Mutating a nanobody against a Methanosaeta plasmid stabilization protein

Target, the plasmid stabilization system protein from Methanosaeta sp. PtaU1.Bin112: MTPYRPALSKKLKAKMEKIYRKDRQLYDALMKKISEILNDPHHYKPLKHDLKGFYRVHIEKSFVMIFSVEENSNIVKFIDLDHHDEIYRRK

Starting nanobody (VHH): QVQLQESGGGLVQAGGSLRLSCKASGIIVSKYIMTWYRQAPGKERELVALISIGGSTSTVDSVKGRFTISRDNVQNTVYLEMNNLKPEDTAVYYCNALGFGLGFDYWGQGTQVTVSS

Backbone model:
Amino acid sequence: MTPYRPALSKKLKAKMEKIYRKDRQLYDALMKKISEILNDPHHYKPLKHDLKGFYRVHIEKSFVMIFSVEENSNIVKFIDLDHHDEIYRRK
Amino acid sequence: QVQLQESGGGLVQAGGSLRLSCKASGIIVSKYIMTWYRQAPGKERELVALISIGGSTSTVDSVKGRFTISRDNVQNTVYLEMNNLKPEDTAVYYCNALGFGLGFDYWGQGTQVTVSS
Repeated sequence: MTPYRPALSKKLKAKMEKIYRKDRQLYDALMKKISEILNDPHHYKPLKHDLKGFYRVHIEKSFVMIFSVEENSNIVKFIDLDHHDEIYRRK
Repeated sequence: QVQLQESGGGLVQAGGSLRLSCKASGIIVSKYIMTWYRQAPGKERELVALISIGGSTSTVDSVKGRFTISRDNVQNTVYLEMNNLKPEDTAVYYCNALGFGLGFDYWGQGTQVTVSS
């Protein structure tokens, strides 16, 4: 497996910091998923029609992690974390 | 106060072996994504090996089969076992911890590895 370097958006960093203070169990699950993505981002399928090159991964049934993969640099850019219902409202 | 301290670098002949250590204080290494990076003179810092929070490991192709990352949760230390070293492995090696709560991520000061031909 080829590891990828993480890059986290400002928005995601803020959300993760809040979750760390408010819900440690959720924080631990999110960090574990981020780790798994970094070890094998291509285990996940990218979205075809909504956002070219973006991935959505469900976490704890209520949340969706959004990331992209920069193959030229071996970077995974973690973009956002949304609640399941809110992500489906976006067009 | 979070500190990552690398050790175990030095001068070694090609074909030799080294084990780098990254001892952490102020964080628990099993709660962080732990990574080794290296930077050779005149080059950008590059990722070498990663150990996930769950314990899964990965290494870049250029060191696959030669380098192994591991973690000792009792000693709160991450290792990089380097075998069959080559002159192109010459670099400063850095330990990195990624996580949130006490800060975004942390870096050590680095340890020099020099491989002579």

The site combines helical target residues between Lys13 and Asn39, a strand carrying Arg5, Pro6 and Leu8, and the N-terminal loop with Met1 and Pro3. Nonpolar side chains such as Leu8, Met31, Ile34 and Leu38 sit alongside the polar Asp28, Ser35 and Asn39. The starting nanobody meets this surface with all three CDRs and part of its framework, and its Lys31 forms a salt bridge with target Asp28.

Every structure and binding outcome here comes from computation, with nothing measured. Numbering is sequential along each chain and follows no antibody scheme. All mutations are in the nanobody, and each step is compared with the reference, meaning the best design so far.

Step 1. Ser52→Thr/Phe100→Tyr. Ser52 in CDR2 rests against target Ser35. Phe100 in CDR3 contacts target Leu8, Lys13, Met16, Tyr27 and Met31, with a backbone hydrogen bond to Tyr27. Predicted binding is weaker, and the variant cannot be placed reliably. A hydroxyl may be costly among largely nonpolar neighbors, though the branched threonine could also contribute.

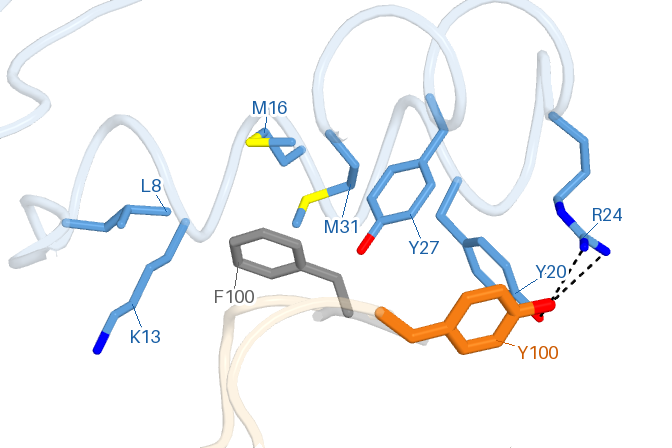
Phe100→Tyr near target Leu8, Met16, Tyr27 and Met31, with the old side chain in gray, the new one in orange and target residues in blue. Dashes in these pictures mark polar contacts in a single prediction; a bond that most other predictions lack is treated as absent in the text.

Step 2. Ser58→Ala/Phe104→Arg. Ser58 in CDR2 touches target Met1 and Pro3 and hydrogen-bonds to Asn39, while Phe104 in CDR3 lies against target Leu8 and Lys13. Computed binding goes down, with no dependable pose. Alanine lacks the hydrogen-bonding hydroxyl, and arginine could bring a positive charge close to target Lys13. Either might explain the loss.

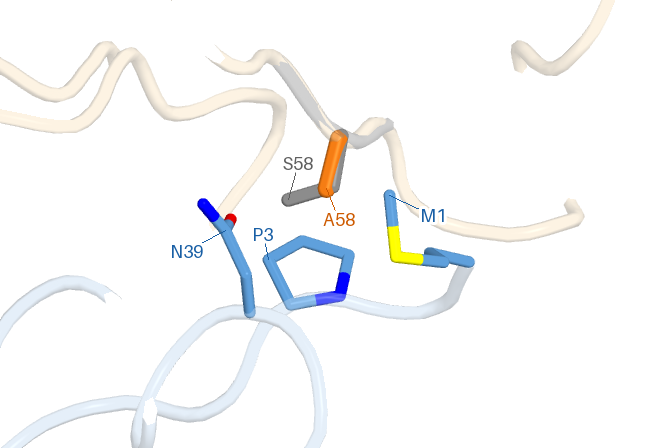
Ser58→Ala, laid onto the earlier design's pose, with target Met1, Pro3 and Asn39.

Step 3. Ser52→Tyr/Phe104→Tyr. Ser52 reaches only target Ser35, and Phe104 touches target Leu8 and Lys13. The modelled interaction gets stronger, and this variant becomes the reference. Tyr52 lies against target Leu38 and Asn39, whereas Tyr104 has no lasting contact. Nearby, nanobody Leu50 picks up target Pro3, and nanobody Ile33 lets go of target Met31, Ile34 and Leu38. The larger ring at 52 plausibly covers the helix end better, but the two mutations are not separated here.

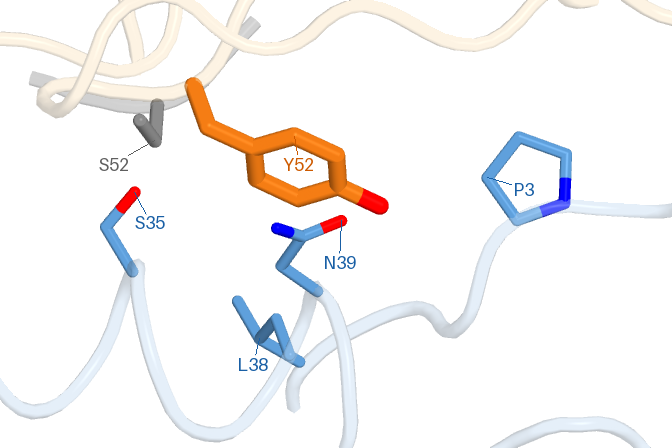
Ser52→Tyr with target Pro3, Ser35, Leu38 and Asn39.

Step 4. Tyr52→Phe/Ile53→Val. Tyr52 covers target Leu38 and Asn39. Its CDR2 neighbor Ile53 sits on target Met31, Lys32 and Ser35, with a backbone hydrogen bond to Ser35. Predicted affinity is much lower, and no clear binding mode emerges. Each mutation removes very little, a hydroxyl and a single carbon, which suggests that at least one of these positions is sensitive to fine detail.

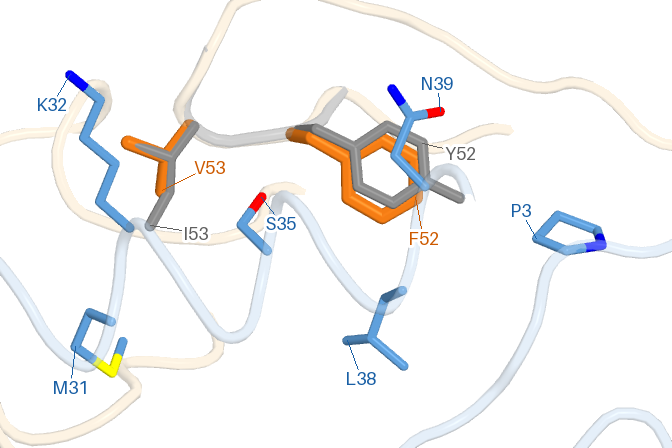
Tyr52→Phe/Ile53→Val, laid onto the earlier design's pose, with target Met31, Lys32, Ser35, Leu38 and Asn39.

Step 5. Tyr52→Ser/Gly103→Asp. Tyr52 contacts target Leu38 and Asn39, while Gly103 in CDR3 has no regular partner. The pair is predicted to weaken binding greatly, and the pose becomes uncertain. Serine cannot cover the same surface as a ring, and replacing glycine may restrict the shapes CDR3 can take.

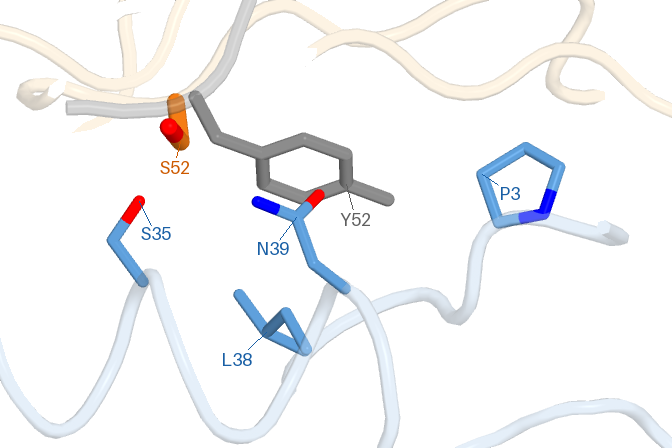
Tyr52→Ser beside target Pro3, Ser35, Leu38 and Asn39.

Step 6. Ile53→Gly/Phe100→Glu. Ile53 lies along target Met31, Lys32 and Ser35. In the current reference, Phe100 sits among target Pro6, Leu8, Met31 and Ile34. Computed binding goes down sharply, leaving no trustworthy pose. Both changes look unfavorable: glycine removes a packing side chain, and glutamate would have to shed water to enter a greasy patch.

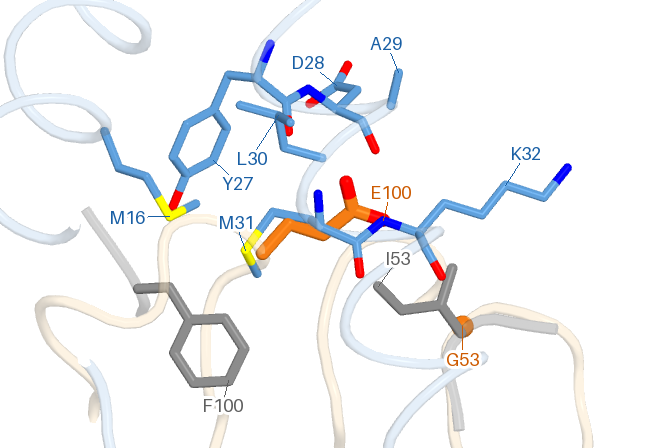
Ile53→Gly/Phe100→Glu, laid onto the earlier design's pose, with target Met16, Tyr27, Asp28, Met31 and Lys32.

Step 7. Tyr52→Arg/Ile53→Gln. Together the old residues span the target helix from Met31 to Asn39. The modelled interaction gets much weaker, and the nanobody finds no convincing placement. Flexible polar side chains are probably poor substitutes against target Met31 and Leu38, although neither mutation is tested alone.

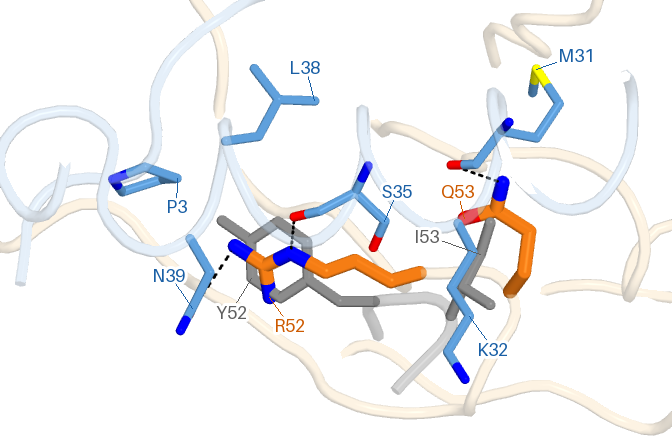
Tyr52→Arg/Ile53→Gln with target Met31, Lys32, Ser35, Leu38 and Asn39.

Step 8. Gly99→Arg/Phe100→Leu. Gly99 in CDR3 only grazes target Tyr27. Phe100 contacts target Pro6, Leu8, Met31 and Ile34 and makes its backbone hydrogen bond to Tyr27. Predicted binding is much stronger, so this becomes the reference, carrying Tyr52, Arg99, Leu100 and Tyr104.

Leu100 keeps the same partners and the hydrogen bond, Arg99 still only brushes Tyr27, and nanobody Leu102 gains contact with that ring. A smaller nonpolar side chain may fit the patch more easily, or losing the glycine may steady the loop. The contacts change too little to explain the size of the gain or assign it to one mutation.

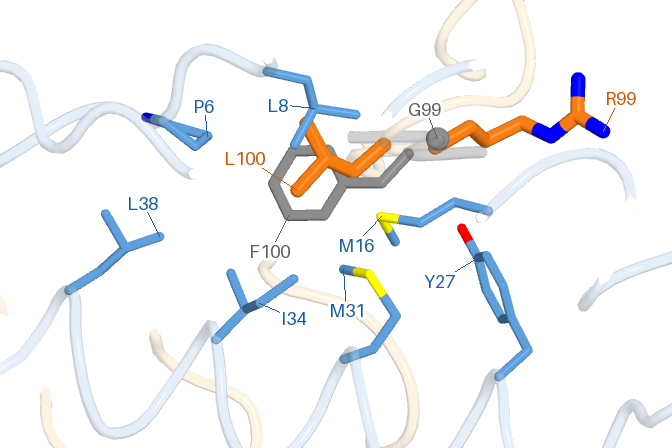
Gly99→Arg/Phe100→Leu with target Pro6, Leu8, Tyr27, Met31 and Ile34.

Step 9. Tyr52→Ser/Thr57→Ser. Tyr52 rests on target Leu38 and Asn39, and Thr57 in CDR2 makes no consistent contact. Predicted affinity is far lower. Ser52 touches target Ser35 and hydrogen-bonds to Asn39 but misses Leu38, while Ser57 just skims target Met1 and Asn39. Nanobody Asp61 shifts its hydrogen bond from the backbone of target Met1 to Thr2. The new bond from Ser52 apparently does not make up for the ring's packing.

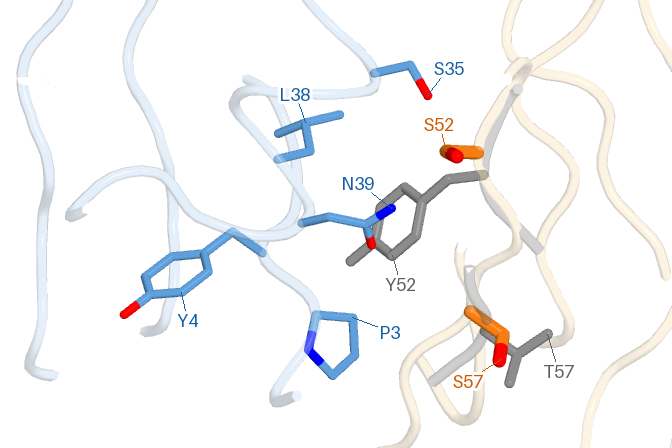
Tyr52→Ser/Thr57→Ser with target Pro3, Tyr4, Ser35, Leu38 and Asn39.

Step 10. Tyr52→Leu/Leu102→Gln. Tyr52 covers target Leu38 and Asn39, while Leu102 in CDR3 lies against target Glu17, Tyr20 and Tyr27. Computed binding goes down steeply, and no pose is well supported. Leucine lacks tyrosine's reach and flat face, and glutamine probably suits the target's two aromatic rings less well than leucine does. The loss could come from either loop.

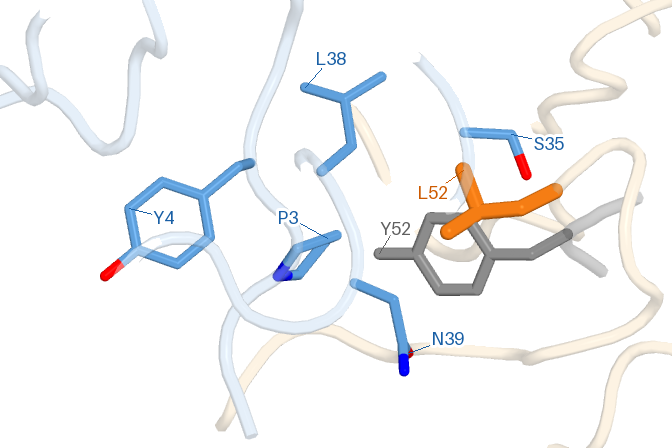
Tyr52→Leu near target Pro3, Tyr4, Ser35, Leu38 and Asn39.

Step 11. Val29→Ile/Thr57→Ser. Neither Val29 in CDR1 nor Thr57 has a steady partner on the target. The mutations are predicted to weaken binding. The new residues also stay clear of the target, but contacts shift elsewhere. Nanobody Tyr52 gains a hydrogen bond to the backbone of target Tyr4, while nanobody Ile33 and Ile53 lose target Ser35 and Lys32, respectively. An indirect effect on loop shape is possible, though the contacts give no clear cause.

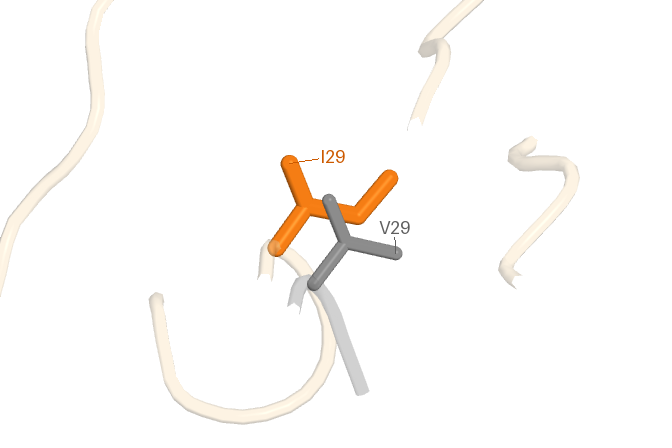
Val29→Ile, with no target residue close enough to be drawn.

Step 12. Val29→Ile/Tyr52→Ser. Val29 is out of contact, and Tyr52 lies on target Leu38 and Asn39. Predicted binding is far weaker. Ile29 touches nothing on the target, Ser52 makes only glancing contact with target Ser35, and nanobody Leu50 loses target Pro3. Steps 9 and 12 each pair Ser52 with one of the mutations from step 11, and both lose more than that step does. This points to removal of Tyr52 as the main cost.

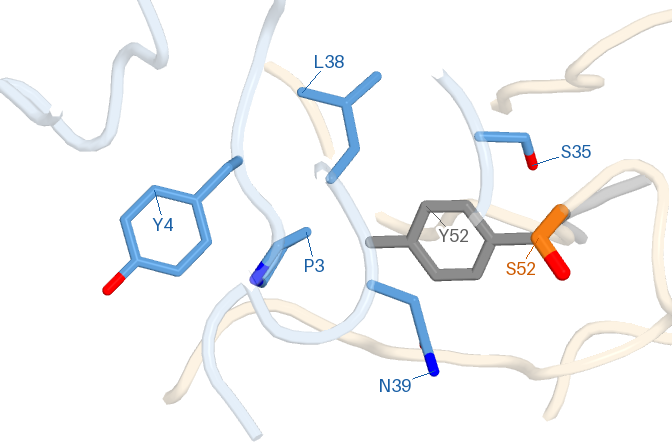
Tyr52→Ser with target Pro3, Tyr4, Ser35, Leu38 and Asn39.

Step 13. Tyr32→Phe/Thr57→Ser. Tyr32 in CDR1, like Thr57, has no persistent target contact. The modelled interaction gets weaker. Neither replacement engages the target, and the only new contact is between nanobody Leu98 and target Pro6, which does not explain the decline. Ser57 is shared with step 11, so it is a suspect, but it is never tried alone.

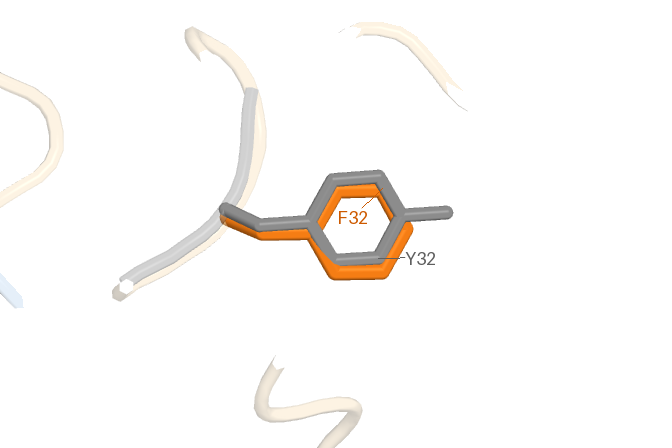
Tyr32→Phe, shown without target residues because none is close enough.

Step 14. Tyr52→Gln/Leu100→Tyr. Tyr52 contacts target Leu38 and Asn39, and Leu100 nestles among target Pro6, Leu8, Met31 and Ile34. Predicted affinity is much lower, and the placement is unreliable. Glutamine gives up the aromatic face at 52, while tyrosine adds bulk and a hydroxyl at 100. As in step 1, that hydroxyl may be poorly tolerated, but position 52 changes in both cases.

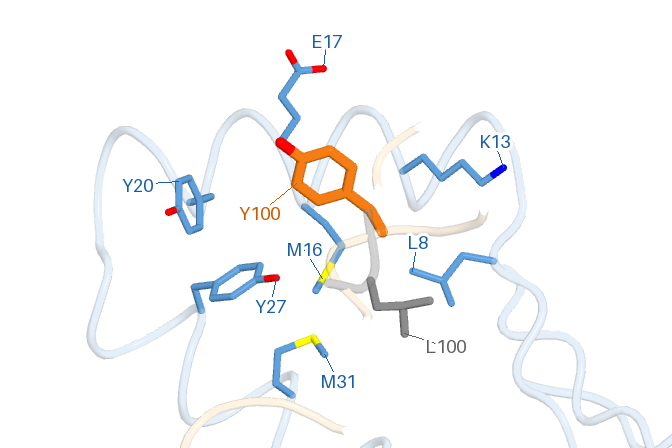
Leu100→Tyr near target Leu8, Lys13, Met16, Tyr20, Tyr27 and Met31.

Step 15. Ile53→Leu/Leu100→Met. Ile53 touches target Met31, Lys32 and Ser35. Leu100 occupies the nonpolar patch and hydrogen-bonds through its backbone to target Tyr27. Computed binding goes down. Leu53 keeps all of isoleucine's contacts, and Met100 keeps the nonpolar partners but loses the hydrogen bond. Nanobody Leu102 leaves target Tyr20 and picks up Leu8 and Lys13. The longer, more flexible methionine may seat CDR3 differently, though Leu53 cannot be ruled out.

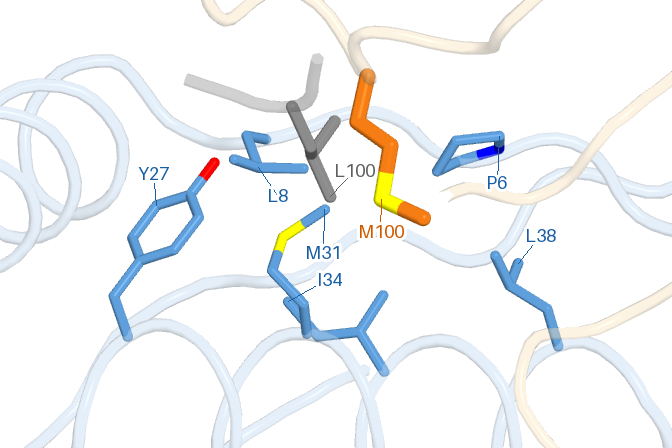
Leu100→Met among target Pro6, Leu8, Tyr27, Met31, Ile34 and Leu38.

Step 16. Tyr52→Ser/Ser56→Tyr. Tyr52 lies against target Leu38 and Asn39, and Ser56 in CDR2 sits at the fringe of Asn39. This is predicted to weaken binding substantially, with no well-defined pose. A tyrosine further along the loop does not appear to replace the one at 52, and it may add crowding of its own.

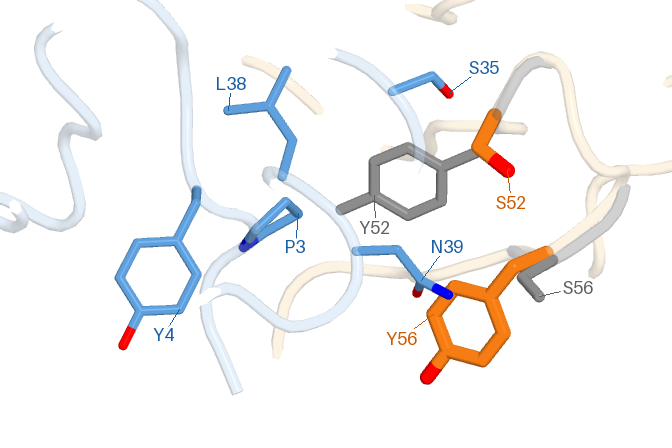
Tyr52→Ser/Ser56→Tyr, laid onto the earlier design's pose, with target Pro3, Tyr4, Ser35, Leu38 and Asn39.

The best design is the one from step 8, which differs from the start by Ser52→Tyr/Gly99→Arg/Phe100→Leu/Phe104→Tyr. Its predicted binding is much stronger than the starting nanobody's, and its modelled interface is moderately confident.

Final sequence: QVQLQESGGGLVQAGGSLRLSCKASGIIVSKYIMTWYRQAPGKERELVALIYIGGSTSTVDSVKGRFTISRDNVQNTVYLEMNNLKPEDTAVYYCNALRLGLGYDYWGQGTQVTVSS

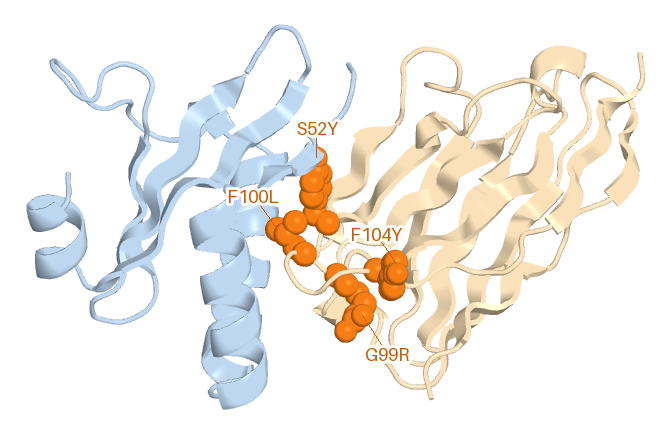
The whole final complex, with the target in pale blue, the nanobody in pale orange and the side chains that differ from the start as orange spheres.

For this target, the predictions favor a close, mostly nonpolar fit from both CDR2 and CDR3. In CDR2 they favor tyrosine at 52, over target Leu38 and Asn39. Every variant that replaces it has much weaker predicted binding, although each also carries a second mutation. Beside it, they favor Ile53 along target Met31, Lys32 and Ser35, with its backbone hydrogen bond to Ser35.

In CDR3, the favored arrangement has a compact leucine at 100 against target Pro6, Leu8, Met31 and Ile34, keeping the backbone hydrogen bond to Tyr27. Arg99 accompanies it, and Leu102 lies against target Glu17, Tyr20 and Tyr27. Around the edge, the best model retains the salt bridge from nanobody Lys31 to target Asp28. Nanobody Leu47, Leu50 and Ser58 gather around target Pro3, and nanobody Asp61 bonds to the backbone of target Met1.

The predictions argue against small or flexible replacements at 52, shortening the side chain at 53, and polar or charged groups at 53, 100 or 102. They also give no support to conservative changes at 29, 32 and 57, where the variants tried lose computed binding even though those residues make no steady contact with the target.